Editing a minibinder against a putative TetR family regulator

The target, a putative TetR family transcriptional regulator from Hoyosellaceae: MSQKPAKDSASEDRRAVRWEAHKERRRLRILEGAVAAVEELGPDVGVGEIAKRSGVTRAVIYRFFRDRADLDFQIRTHIADEVVAGLMPTFTLDDTAELLIQRAIHTYIEWTKRHPNLHQFVGRRSSRDGSRGPDVATGAKTAMALQVSQMFTMALAIADRETDVAEPLAFALVGLVDSTVNRWRRQKGKGMTAERLETLLAQWIWQLIAINMEGVGVTIAPDVPVAEAISQLSESA

The starting binder, of 69 residues: MEELTEELKRRFKEYQQYNEKLWRRARRALIGGDSSDDAIEALRELQKAALAELVRKYKARVREEKEEE

The binder lays two helices across a mostly helical site. Target Leu93, Met151, Met154 and Ile158 offer a hydrophobic patch, with polar Gln147 and Gln150 nearby and charged Asp81, Asp94, Asp160 and Glu167 farther out. All structures and binding effects here come from computation, not experiment. Each variant is made from, and compared with, the parent, the best design so far.

1. Problem: Does Q16E/L30F reduce affinity for the target? Solution: No, predicted affinity seems steady. On the binder's first helix, Glu16 loses the glutamine's hydrogen bond to the target's Phe91 backbone, while Phe30 reaches target Thr142, Ala143 and Leu146. The changes may offset each other. The parent stays.

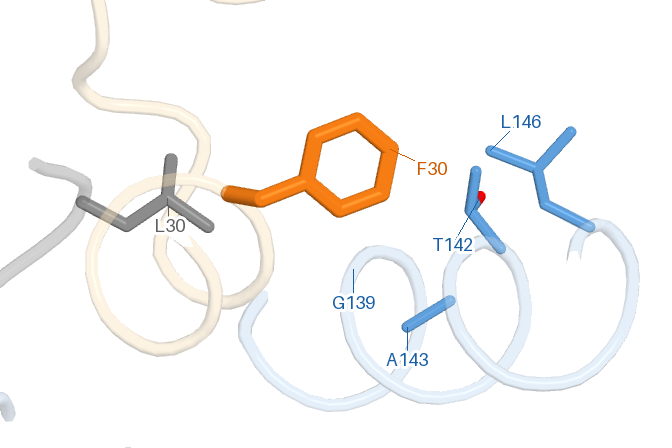
L30F near target Thr142, Ala143 and Leu146, with the old binder overlaid on the new pose (old side chain gray, new orange, target blue). Dashes in these pictures mark polar contacts in a single prediction; a bond that most other predictions lack is treated as absent in the text.

2. Problem: Gain, loss or no change from F12E/L30V? Solution: A large predicted loss. Binder Phe12 rests against target Leu93, Met151 and Met154, but Glu12 finds no lasting contact. Val30 meets target Thr142 and Ala143, and the pose shifts. A charge probably suits the hydrophobic patch poorly. The parent stays.

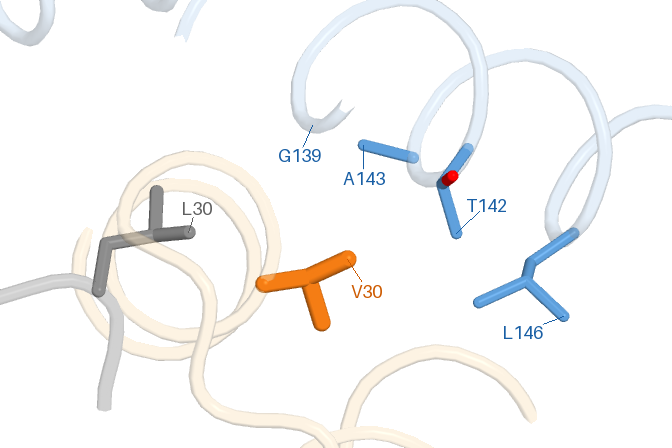
L30V near target Thr142 and Ala143, with the old binder overlaid.

3. Problem: Identify the impact of T5V/F12W/R44M on binding strength. Solution: Predicted strength is essentially unaffected. Binder Trp12 keeps the phenylalanine's partners and hydrogen-bonds to the target's Phe91 backbone, suggesting room for a larger ring. Val5 gives up a hydrogen bond to target Ser231, and Met44 a salt bridge to target Glu167. The parent stays.

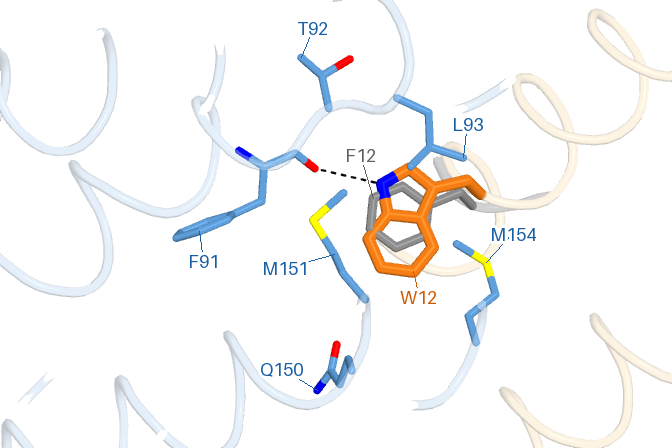
F12W among target Phe91, Leu93, Met151 and Met154.

4. Problem: Were the binder to carry R27Q/Y58H, how would it fare? Solution: Likely on par with the parent. Binder Gln27 trades a salt bridge with target Asp81 for a hydrogen bond to the target's Thr77 backbone. On the second helix, His58 still contacts target Ile158 but loses hydrogen bonds to Ser231 and Ser234, which appear dispensable. The parent stays.

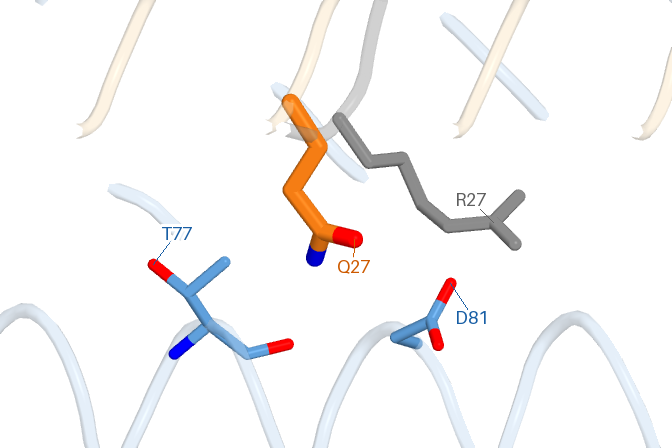
R27Q beside target Thr77 and Asp81.

5. Problem: What happens to binding with Q16Y/Q47N? Solution: Predicted binding deteriorates. Binder Tyr16 leans on target Met88 instead of hydrogen-bonding to the Phe91 backbone, while position 47 only grazes target Gln150 before and after. Variant 1 loses that bond without a net penalty, so the cause is uncertain. The parent stays.

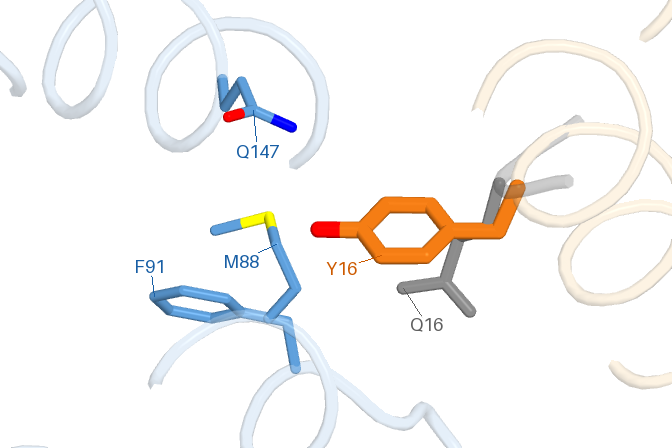
Q16Y near target Met88 and Phe91.

6. Problem: Does W23Y/Y58D make the association less stable? Solution: Yes, much less stable in the model. Binder Tyr23 keeps target Ala143 and exchanges Leu146 for Val84. Asp58 loses the serine hydrogen bonds and most contact with target Ile158. Since histidine is tolerated at 58, losing the ring or adding a charge may be the trouble, though W23Y could contribute. The parent stays.

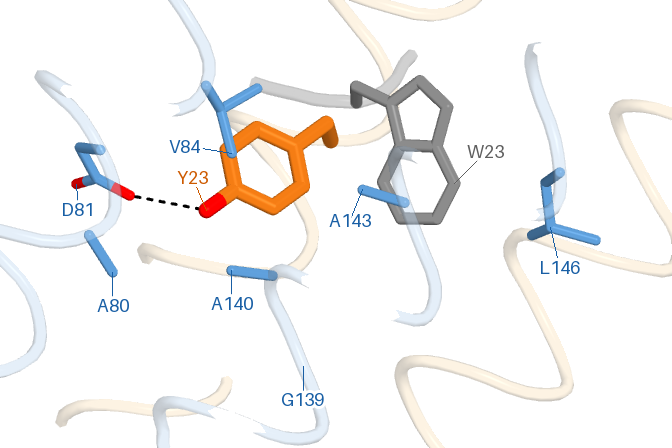
W23Y near target Val84, Ala143 and Leu146.

7. Problem: Does R27H/I31A reduce affinity? Solution: No, computed affinity seems steady. Binder His27 replaces the salt bridge to target Asp81 with a hydrogen bond, and Ala31 withdraws from target Gln74 and Thr77. This edge of the site appears permissive. The parent stays.

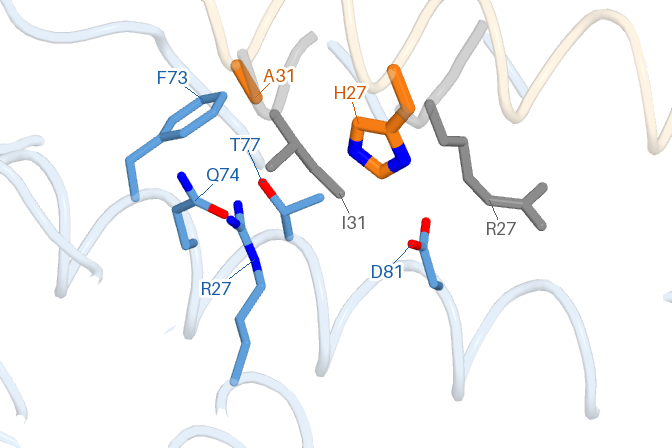
R27H and I31A near target Gln74, Thr77 and Asp81.

8. Problem: Gain, loss or no change from L30V/G32A/L43Y? Solution: A predicted gain. Binder Val30 settles against target Phe73, which leucine only brushes. Tyr43, unlike the leucine it replaces, reaches the target, contacting Leu146 and hydrogen-bonding to Gln147. Ala32 makes no lasting contact but may steady its helix. No edit can be credited alone, and this variant becomes the parent.

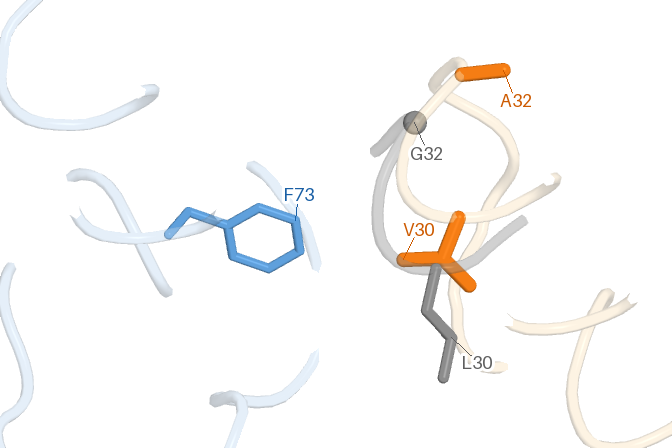
L30V and G32A, with target Phe73.

9. Problem: Identify the impact of L8I/L51Y/V62A on binding strength. Solution: Predicted strength falls sharply. Binder Ile8 leaves target Leu93 and Ile230 for Ala227, Tyr51 gains a hydrogen bond to target Gln147 but loses Thr153, and Ala62 no longer reaches target Ser234. The pose shifts, suggesting that the new shapes fit poorly. The parent stays.

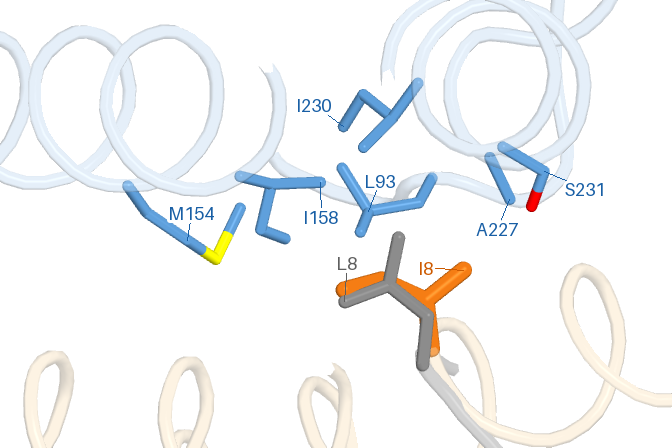
L8I near target Leu93, Ala227 and Ile230.

10. Problem: Were the binder to carry I40V/A42E, how would it fare? Solution: Likely better than the parent. Binder Val40 nestles against target Ala137, whereas isoleucine only skims Thr142 and Leu146. Position 42 remains off the interface. Binder Tyr15 and Asn19 gain hydrogen bonds to target Gln150, although Tyr43 and Arg44 leave target Leu146. A subtle reseating may explain the result. This variant becomes the parent.

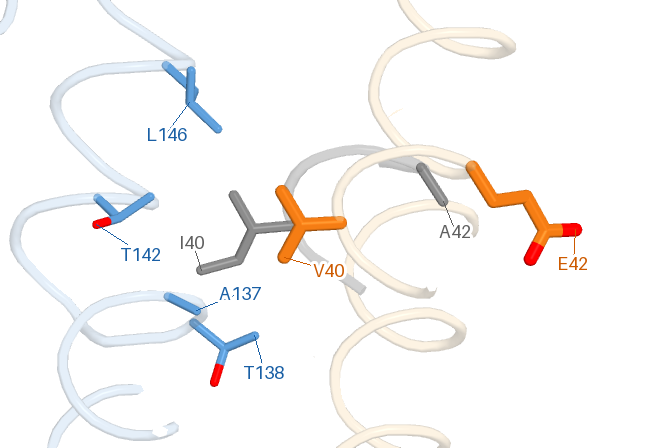
I40V and A42E, with target Ala137, Thr142 and Leu146.

11. Problem: What happens to binding with Y15A/R44A/L51A? Solution: Predicted binding deteriorates greatly. Binder Ala15 loses the hydrogen bond to target Gln150, Ala51 loses target Thr153, and Ala44 cannot pair with target Glu167. Variant 3 manages without that salt bridge, so thinner packing around Gln150 is the likelier cause. The parent stays.

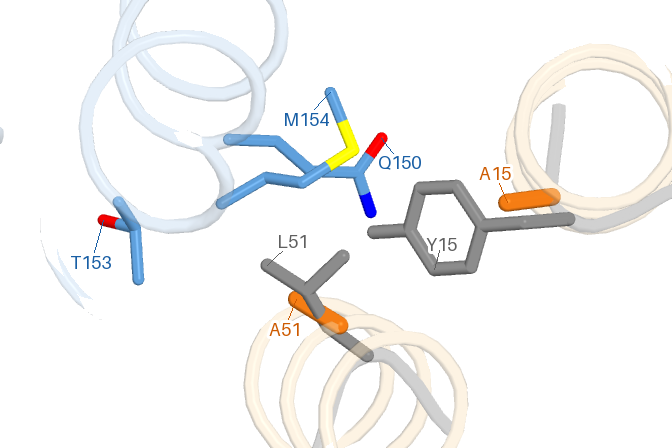
Y15A and L51A near target Gln150, Thr153 and Met154.

12. Problem: Does F12Y/L54G make the association less stable? Solution: Yes, far less stable in the model. Binder Tyr12 keeps target Leu93 and Met154 but loses Met151, and Gly54 abandons the leucine's contact with Met154. The hydroxyl may be unwelcome in this patch, and glycine may loosen the second helix. The parent stays.

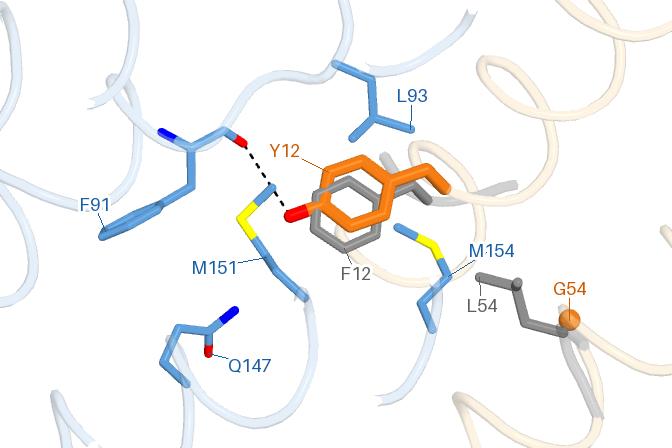
F12Y and L54G near target Leu93, Met151 and Met154.

13. Problem: Does T5V/S35G reduce affinity? Solution: Yes, predicted affinity decreases. Binder Val5 keeps target Ala227 and adds Glu228, while position 35, in the loop between the helices, has no lasting contact either way. Binder Trp23 and Val30 lose target Thr138, but the edited residues' own contacts do not explain the decline. The parent stays.

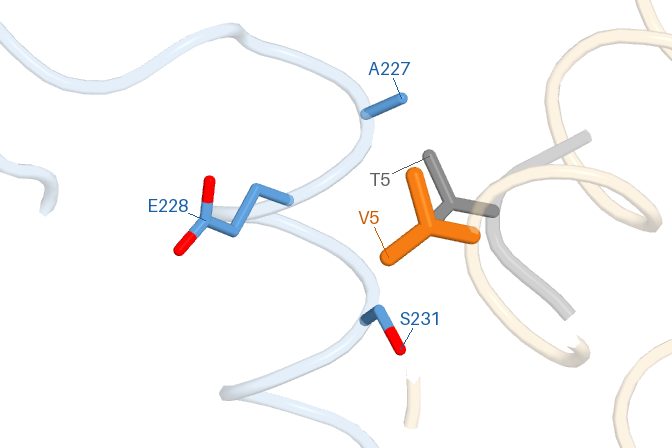
T5V beside target Ala227, Glu228 and Ser231.

14. Problem: Gain, loss or no change from A29S/S35G? Solution: A predicted loss. Neither position holds the target before or after, yet the pose shifts and binder Asn19 loses its hydrogen bond to target Gln150. S35G is shared with variant 13, so a floppier loop is a plausible, unproven cause. The parent stays.

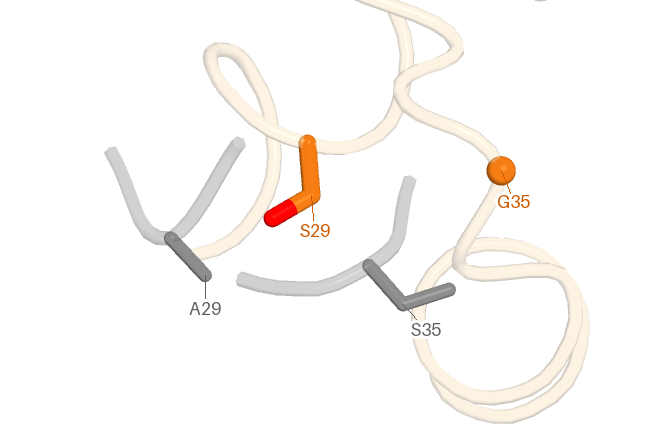
A29S and S35G, with the old binder overlaid and no target residue close enough to draw.

15. Problem: Identify the impact of L8R/L54V/V55M on binding strength. Solution: Predicted strength drops steeply. The binder adopts a different pose, with Arg8 losing target Leu93 and Ile230. Val54 moves from target Met154 to Leu93, and Met55 from target Met154, Ala157 and Ile158 to Ile230. Added charge and altered shapes probably disrupt the hydrophobic fit. The parent stays.

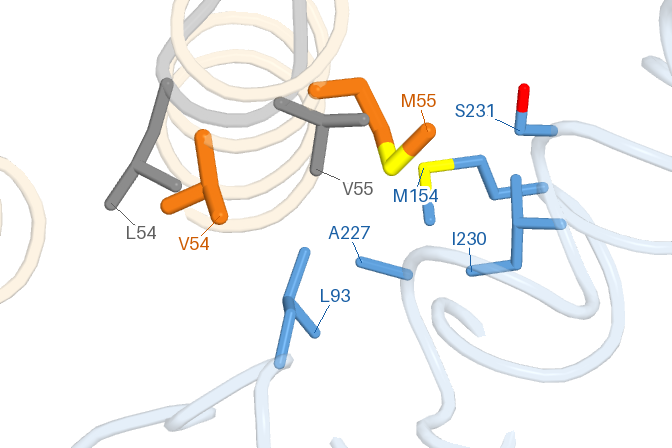
L54V and V55M near target Leu93, Met154 and Ile230, with the old binder overlaid.

16. Problem: Were the binder to carry V55I/K66E, how would it fare? Solution: Likely worse than the parent. Binder Ile55 keeps target Met154 and Ala157 but loses Ile158, and Phe12 slips off target Met151. Position 66 remains peripheral, near target Ser234. The extra methyl at 55 may crowd the interface, though the charge reversal could also matter. The parent stays.

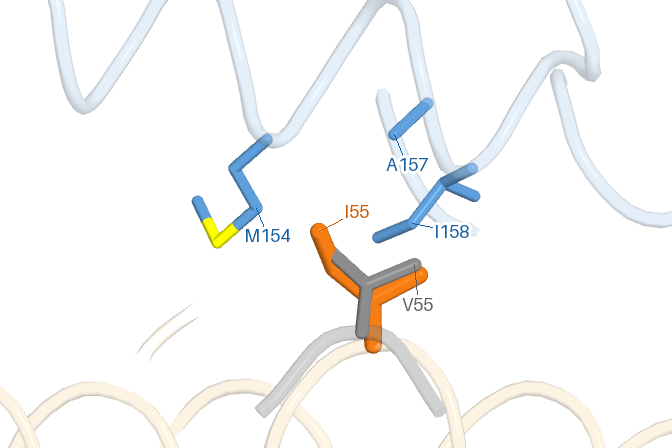
V55I beside target Met154, Ala157 and Ile158.

The best design is variant 10, carrying L30V/G32A/I40V/A42E/L43Y. It is predicted to bind better than the starting binder, with a confidently modelled interface.

Its sequence: MEELTEELKRRFKEYQQYNEKLWRRARRAVIAGDSSDDAVEEYRELQKAALAELVRKYKARVREEKEEE

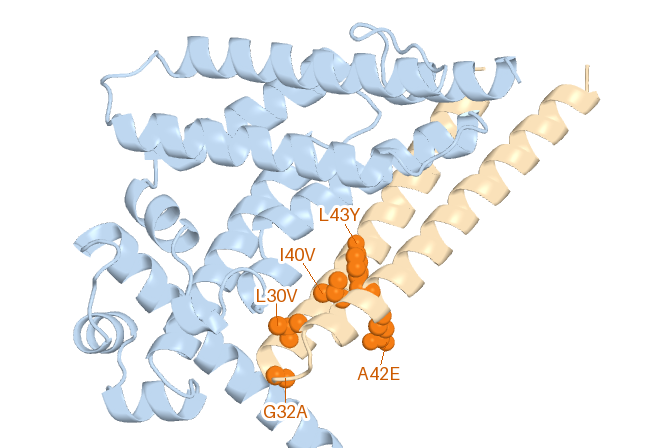
The final complex, target pale blue and binder pale orange, with side chains that differ from the start as orange spheres.

The predictions favor a closely fitted hydrophobic center: binder Leu8 against target Leu93 and Ile230, phenylalanine or tryptophan at 12 over target Leu93, Met151 and Met154, and binder Leu54 and Val55 around target Met154. Beside it, they favor binder Leu51 against target Thr153, a ring at 58 against target Ile158, and hydrogen bonds to target Gln150 from binder Tyr15, Asn19 and Tyr43. Compact valines at 30 and 40 appear to suit target Phe73 and Ala137, while binder positions 27, 31 and 44 seem more forgiving.

The predictions argue against charges at binder positions 8, 12 and 58, resizing 51, 54 or 55, truncating Tyr15, and glycine at 35 or 54. Because every variant combines edits, these single-position preferences remain inferences.